# Shaping a minibinder against a metallo-beta-lactamase domain

The target is a metallo-beta-lactamase domain-containing protein from Chloroflexota, and the binder is an 82-residue helical miniprotein. All structures and outcomes here are a model's predictions, plausible but never measured.

Target sequence: MRVTYVRWSMCLIETNGLNVLTDPVFRIFGWRQTPVEYTVDRLPPLDLILVSHRHVDHWDRWAMSHLKRDIPLLVRPRRIAADARRLGFTRVRELAPWEEAEVQGLRVTATPALHFGGEVGFVLHGERTVYFAGDTSFDAGIFAAIAERFAPDVAILPIGGLAFFGRTRHIDPPRAVEALRLLKSQVVIGTHWGCAPNWPPLVEMPGTPQIMAELLAQAGLPTQVRGMRPLDTVEL

Starting binder: SREEKRREARELARRLVEFIREHGIDLSIPLTFSGGNSPAEDAVLFFFAEFPDDEDVAEYLRENLTEEEAEEILNQMRALQQ

Predicted starting complex, target first:
Amino acid sequence: MRVTYVRWSMCLIETNGLNVLTDPVFRIFGWRQTPVEYTVDRLPPLDLILVSHRHVDHWDRWAMSHLKRDIPLLVRPRRIAADARRLGFTRVRELAPWEEAEVQGLRVTATPALHFGGEVGFVLHGERTVYFAGDTSFDAGIFAAIAERFAPDVAILPIGGLAFFGRTRHIDPPRAVEALRLLKSQVVIGTHWGCAPNWPPLVEMPGTPQIMAELLAQAGLPTQVRGMRPLDTVEL
Amino acid sequence: SREEKRREARELARRLVEFIREHGIDLSIPLTFSGGNSPAEDAVLFFFAEFPDDEDVAEYLRENLTEEEAEEILNQMRALQQ
């Protein structure tokens, strides 16, 4: 199994001989994050697309308009499912929290997420168990339930700590460490970092994979941070 | 609590409006991710893309701006969250 951190919340997960892409984004937020050279034509043939919620940095209509319309989509919320159908996607399914789908033998469970607009995360039950959290806020109950049910080997978590006017809105490295105490995953891949404009006090994003690694070591957690920069690949 | 969340959302909306005015951002022209924005415009666009769809923000904008100003902001936020 292989996971590539591409950019932002877009990861390529290669498992069970299948290529799975999360939250596709190619044009949005590219002004700050390298590589700008990674284009849609560099993707392998895709077998599944997962979309966690409706924000344009997780549902990039430009990106979707350049993808084959027969690729299965597992999405939330209903608005995104409807929008995908308007774009001509023919295999669209909305998953509510704890619902499961199977695509070419790969089981995928949607998880609860603490984020506005009906967000979900996803657990992929392939060669290894992979948890893609989307943009969830910290919730000990959600992470404990995921750990109990699925014990994910890999956790793909937001770590950037996006803050507006000094108020943190997304998980930062300290909160991600707390999540990993509950999830107990072997590997963490940080998402949603390194791309925001530096324009305090309106927008700040102080979290980095380096900070995450330091805090995990200080906490005595064995979890390894991977995806330290765009296009990093982890082999499991 | 619900009341704390409402208070926080309204305060963020207030500070956003102040930021837009302070930097002279003309929202009658929609902001886009295609580039050509100033850094301040990019920050506002990022806020629109990432801010929760929140009735409390919409309520604040309608109470404290003209109808046209509030709709300009809300329409851009909605377009980014479709």

The binder sits against the target's loops. Helix 1 lays L12 and R15 against target F165, and F19 against target W199 and L202. Helix 2 places F46 and F47 among hydrophobic target residues, including F164, while E50 reaches toward target H192. Binder loop residue F33 covers target I28, F29, W31 and V56.

Each variant edits the baseline, the best binder so far.

## 1. What do L16M, F19I and F47L do?

Prediction: The modelled interaction gets weaker. All three positions border target L202, with F19 also touching target W199 and F47 target F164. Removing two aromatic rings may leave this greasy patch poorly covered, but the variant has no reliable placement to inspect.

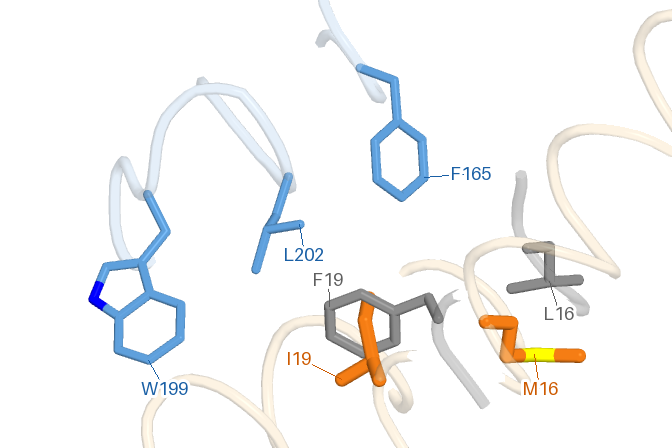
F19I and L16M near target F165, W199 and L202, with old side chains gray, new ones orange and target residues blue. In every panel, a dashed line is a polar contact in that particular model; the text follows the consensus of the predictions, so the two can differ.

## 2. How do F47D, A49T and L80Y fare?

Prediction: Affinity is expected to fall sharply, and the binder's position becomes uncertain. A49 and L80 only graze the target, whereas F47 rests against target F164 and L202. Putting a charge on that hydrophobic surface is the likeliest cost.

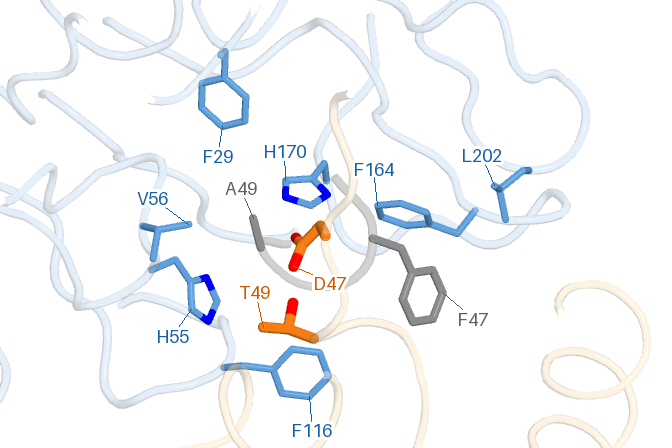
F47D and A49T with target H55, V56, F164 and L202.

## 3. What about E11D, L12F and D53E?

Prediction: Modelled affinity holds steady, so the baseline stays. On helix 1, D11 gains a salt bridge to target R167, and F12 keeps leucine's contact with target F165 while also reaching R167. Loop position 53 lets go of target R54. These shifts may offset each other, or each may matter little.

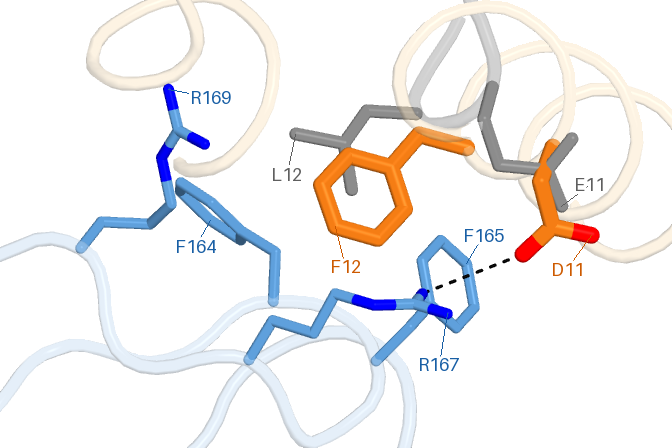
L12F and E11D beside target F164, F165, R167 and R169.

## 4. Do D53M and L80K change anything?

Prediction: The modelled interaction is about as strong as before, and neither edit is kept. D53 touches target R54, and L80 on helix 4 brushes target V56. Neither replacement makes a lasting contact, suggesting that these two contribute little here.

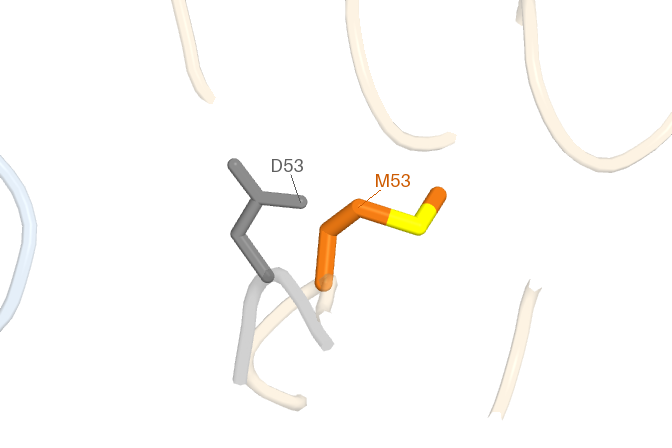
D53M, with the old binder overlaid on the new pose and no target residue near enough to draw.

## 5. What comes of P39A, D53E and L80V?

Prediction: Expected affinity stays level, as does the baseline. Alanine preserves proline's contact with target W199, which binder H23 now also meets. V80 skims target V56 as leucine does. Position 53 again loses target R54 without evident cost.

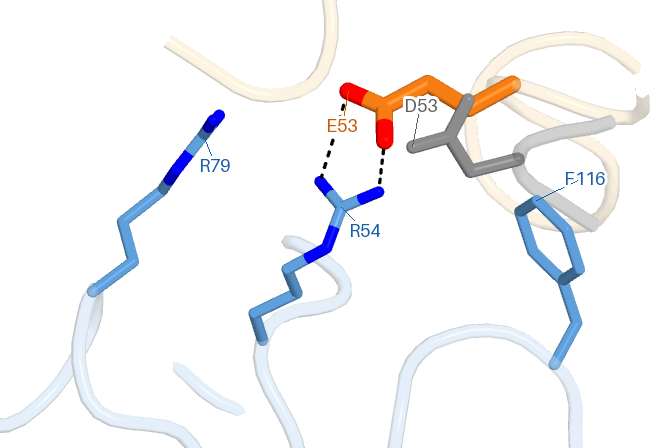
D53E near target R54, R79 and F116.

## 6. How about A40G and E50A?

Prediction: No real change in affinity is expected, and the edits are dropped. G40 loosens helix 2's contact with target W199. A50 still touches target F164 but gives up target L162 and a hydrogen bond to H192. It also removes a negative charge near target D57 and D135, which may repay those losses.

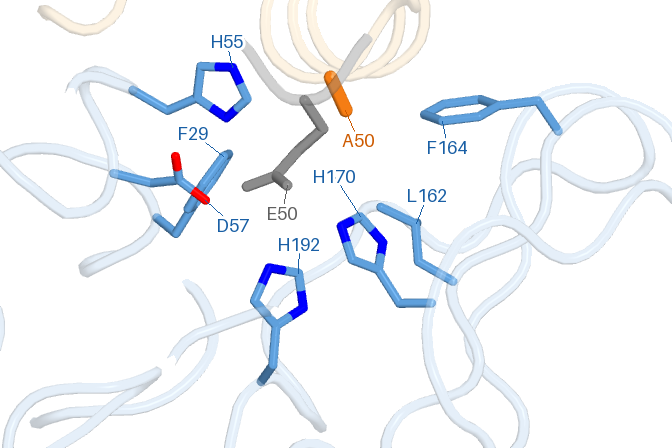
E50A among target D57, L162, F164 and H192.

## 7. What follows from E8R, A40N and D42E?

Prediction: The trio is expected to reduce affinity, and no dependable pose emerges. E8 forms a salt bridge with target R169 beside R167, so arginine would plausibly be repelled. Enlarging A40 and D42 could also crowd target W199 and P197, respectively.

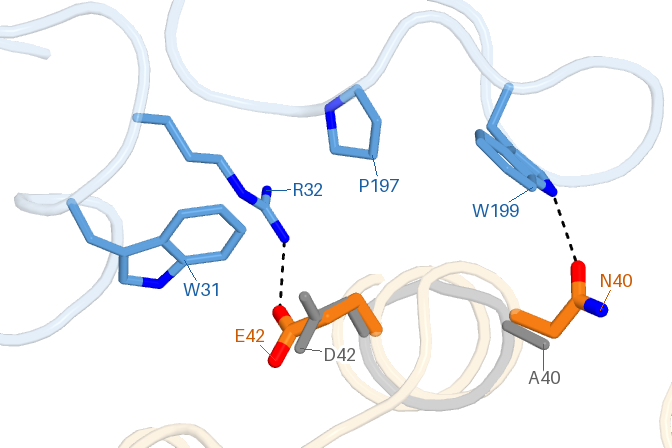
D42E and A40N by target R32, P197 and W199.

## 8. What happens with R15W, E50Y and L80I?

Prediction: Modelled binding weakens. Tryptophan cannot readily copy R15's hydrogen bond to the backbone of target F165, and tyrosine may be too bulky for E50's site by target H192. L80I is a milder, peripheral swap. With the pose unresolved, these explanations are tentative.

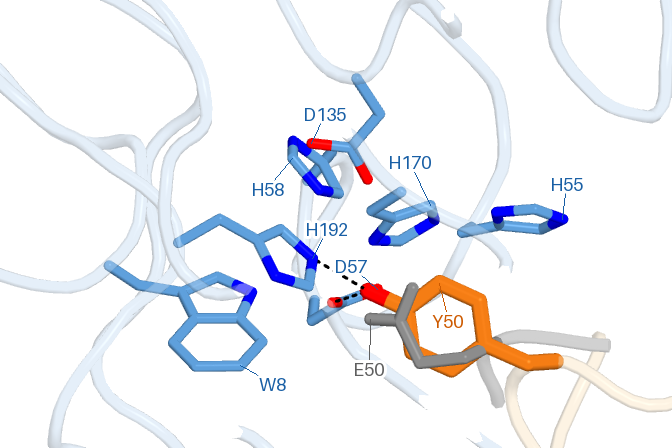
E50Y among target H55, D57, H170 and H192.

## 9. What do A9R and F19Y do?

Prediction: The pair is expected to enhance affinity and becomes the baseline. R9 has no persistent contact, which points tentatively to Y19. It keeps target L202, adds target F165 and P201, and hydrogen-bonds to W199, where phenylalanine simply rests.

Binder L16 and V44 also settle against target L202, though A40 leaves target W199. E50 moves clear of the two target aspartates and hydrogen-bonds to target H170.

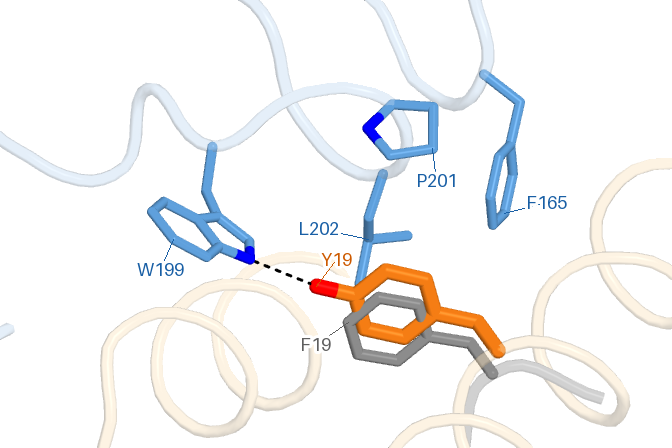
F19Y with target F165, W199, P201 and L202.

## 10. How do R15P and F33L fare?

Prediction: The modelled interaction loses strength. P15 still touches target F165 but loses the hydrogen bond, and proline probably distorts helix 1, where L12 and L16 lose contacts too. L33 abandons phenylalanine's patch of target I28, F29 and V56, merely grazing G30. Either edit could be responsible.

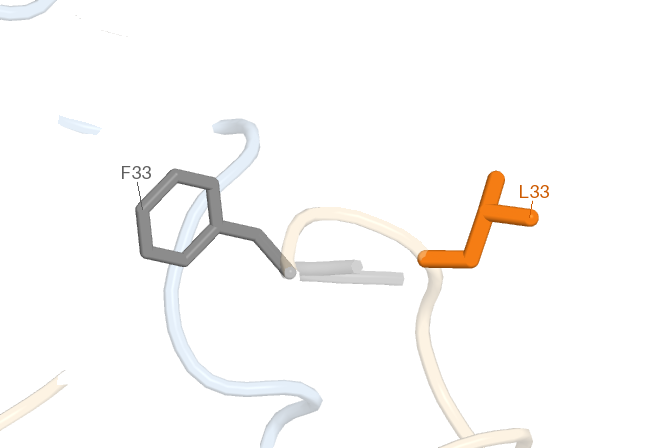
F33L, with the old binder overlaid on the new pose and no target residue within drawing range.

## 11. What about E50Q and L80V?

Prediction: The modelled interaction gets stronger, and both edits carry forward. Q50 keeps target F164, adds L162, and trades the hydrogen bond to target H170 for a backbone one with H55. V80 sits more firmly against target V56, although binder Q81 loses its hydrogen bond to target R54. L80V also appears in the neutral variant 5, so its share is unclear.

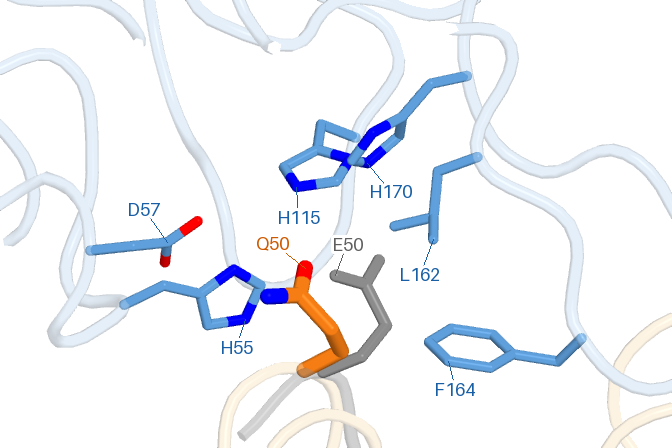
E50Q near target H55, L162, F164 and H170.

## 12. What comes of L16G and F47L?

Prediction: A large loss of affinity is expected. Glycine removes L16's contact with target L202 and may destabilize helix 1. L47 still reaches target F164 and L202, but with a smaller side chain. Binder L12, Y19 and Q50 each lose a contact, suggesting a looser fit overall.

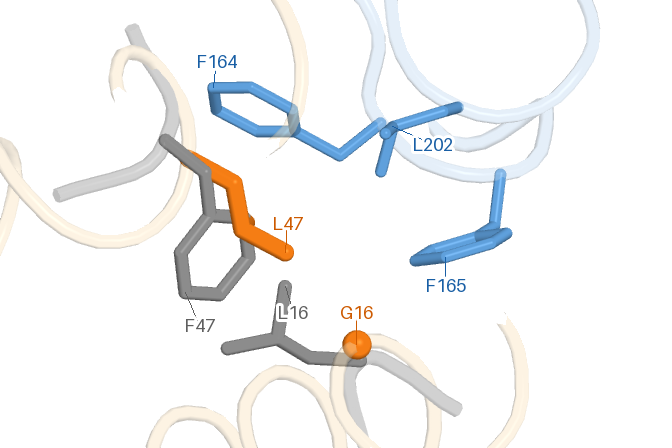
F47L and L16G against target F164, F165 and L202.

## 13. What happens with E8D and L12W?

Prediction: Modelled affinity drops steeply. The shorter D8 forms its salt bridge with target R167 instead of R169. W12 extends leucine's contact with target F164 to F165 and R169, and hydrogen-bonds to F164's backbone. Meanwhile, binder Y19 leaves target F165, and binder P52 leaves target H55. The bulky indole may displace its neighbours, but the contacts do not explain so large a drop.

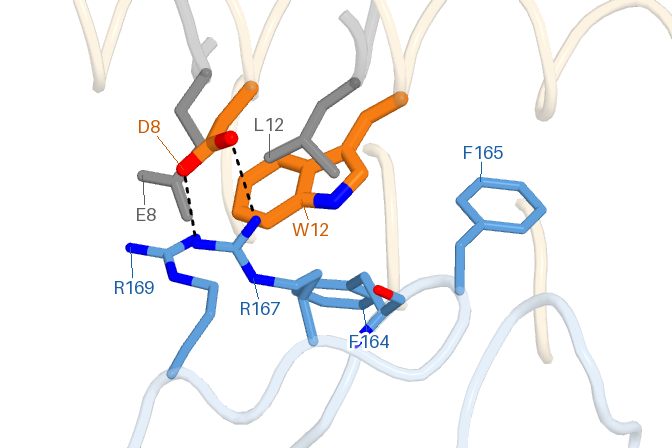
L12W and E8D beside target F164, F165, R167 and R169.

## 14. How about Y19H, F33Y and F46W?

Prediction: The modelled interaction becomes much weaker. H19 exchanges target F165, P201 and L202 for W199 alone. Y33 leaves target I28, F29 and V56, and W46 loses target W8 and F29 while keeping the rest of its pocket. The binder shifts, breaking R15's hydrogen bond to target F165. Ring size and polarity seem to matter, though no single edit can be blamed.

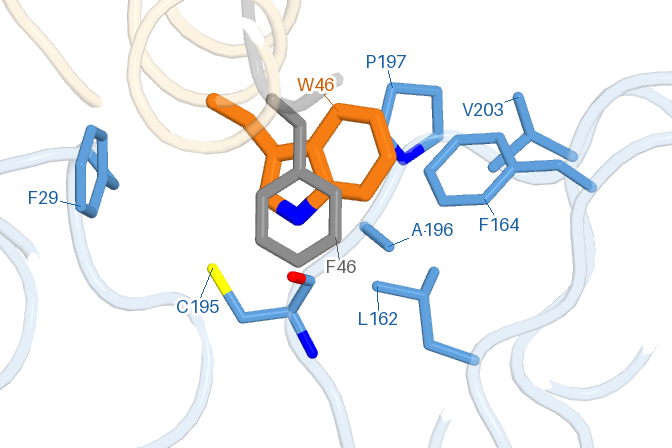
F46W among target F29, L162, F164, P197 and V203.

## 15. What do K5L, S34D and Q50E do?

Prediction: Affinity is expected to rise, making this the baseline. Previously out of contact, loop position 34 now forms a salt bridge with target R27, while L5 just brushes target R169. Restored E50 keeps target F164 and the backbone hydrogen bond with H55, swaps L162 for F116, and hydrogen-bonds to H170. The new polar links plausibly share the credit.

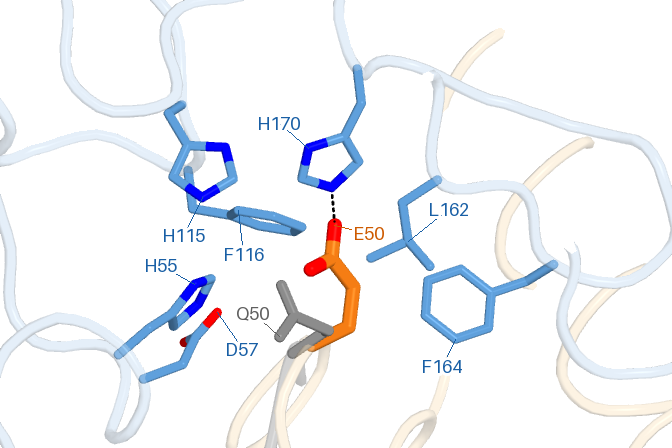
Q50E with target H55, F116, F164 and H170.

## 16. What follows from L12I, A43V and E50I?

Prediction: These edits are expected to reduce affinity greatly, and the binder has no clear placement. All three add beta-branched side chains, which suit helices less well. Valine may crowd A43's spot against target W199 and L202, and I12 may fit target F164 and F165 poorly. I50 cannot hydrogen-bond to target H170 through its side chain.

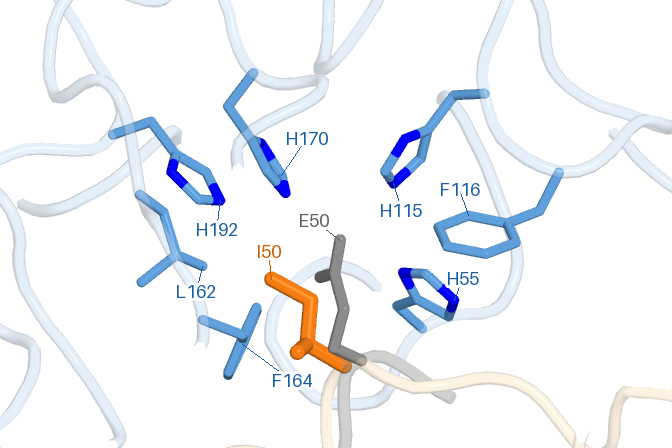
E50I, overlaid on the earlier design's pose, near target H55, F116, F164 and H170.

## 17. How do L12M and R15A fare?

Prediction: Modelled binding is far weaker. M12 leaves target F164 and F165 for R167, and A15 touches F165 without arginine's hydrogen bond. A new salt bridge from binder E11 to target R167 apparently cannot replace helix 1's hold on this loop.

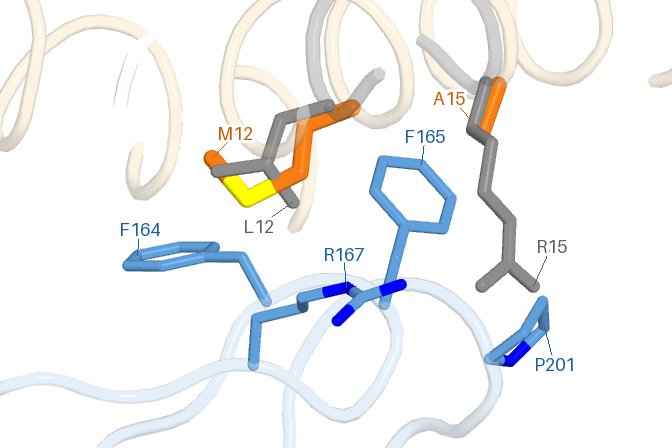
L12M and R15A near target F164, F165 and R167.

## 18. What about Y19F and R78E?

Prediction: Expected affinity falls a long way. Without its hydroxyl, ring 19 keeps target L202 but moves from F165 back to W199, and binder E50 loses target F116. Position 78 has no lasting target contact either way. Together with variant 9, this suggests tyrosine helps position the ring, although the charge reversal could act indirectly.

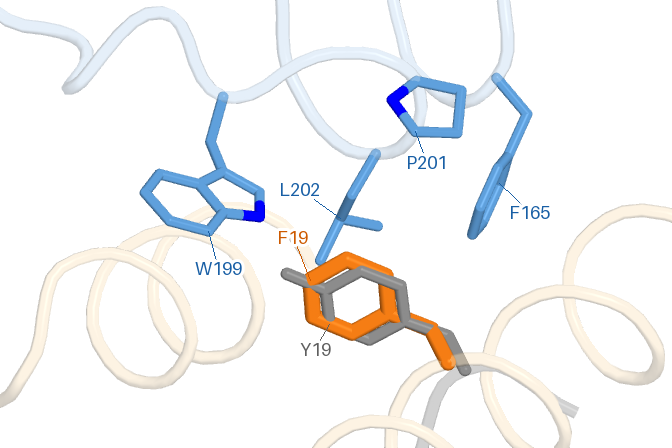
Y19F with target F165, W199, P201 and L202.

## What this target wants

Variant 15 is the best design overall, with a confidently modelled interface and far stronger predicted binding than the start. Its net edits are K5L, A9R, F19Y, S34D and L80V.

Final binder: SREELRRERRELARRLVEYIREHGIDLSIPLTFDGGNSPAEDAVLFFFAEFPDDEDVAEYLRENLTEEEAEEILNQMRAVQQ

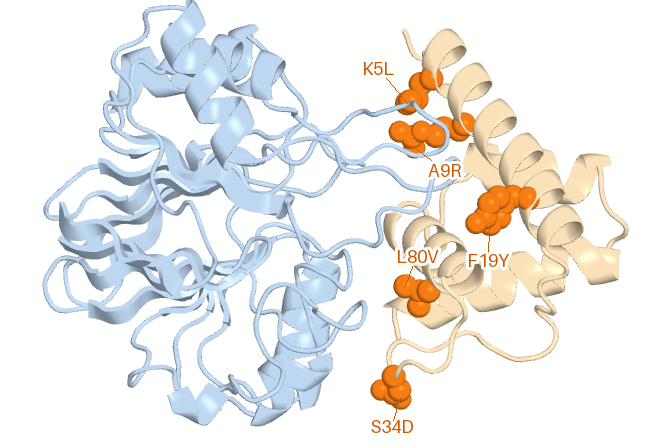
The final complex, with the target pale blue, the binder pale orange and side chains that differ from the start as orange spheres.

The predictions favor a hydrophobic centre, though edits came in groups, so single-position preferences are inferences. On the binder, F46 fills the pocket around target W8, F29, L162 and P197, while F47 spans target F164 and L202. F33 covers target I28, F29 and V56. Small A43 fits against target W199 and L202, with L16 also meeting L202.

Along helix 1, they favor tyrosine at 19 and arginine at 15, both against target F165. Leucine suits position 12, with phenylalanine apparently tolerated.

Around that centre, the model prefers acidic E8 and D34 opposite target R169 and R27, and glutamate or glutamine at 50 near target H55. Position 53 appears forgiving, and valine at 80 rests on target V56.

The predictions argue against charge at 47, positive charge at 8, glycine at 16, bulky hydrophobic residues at 50, and replacing R15 or the interface's aromatic rings once Y19 is in place.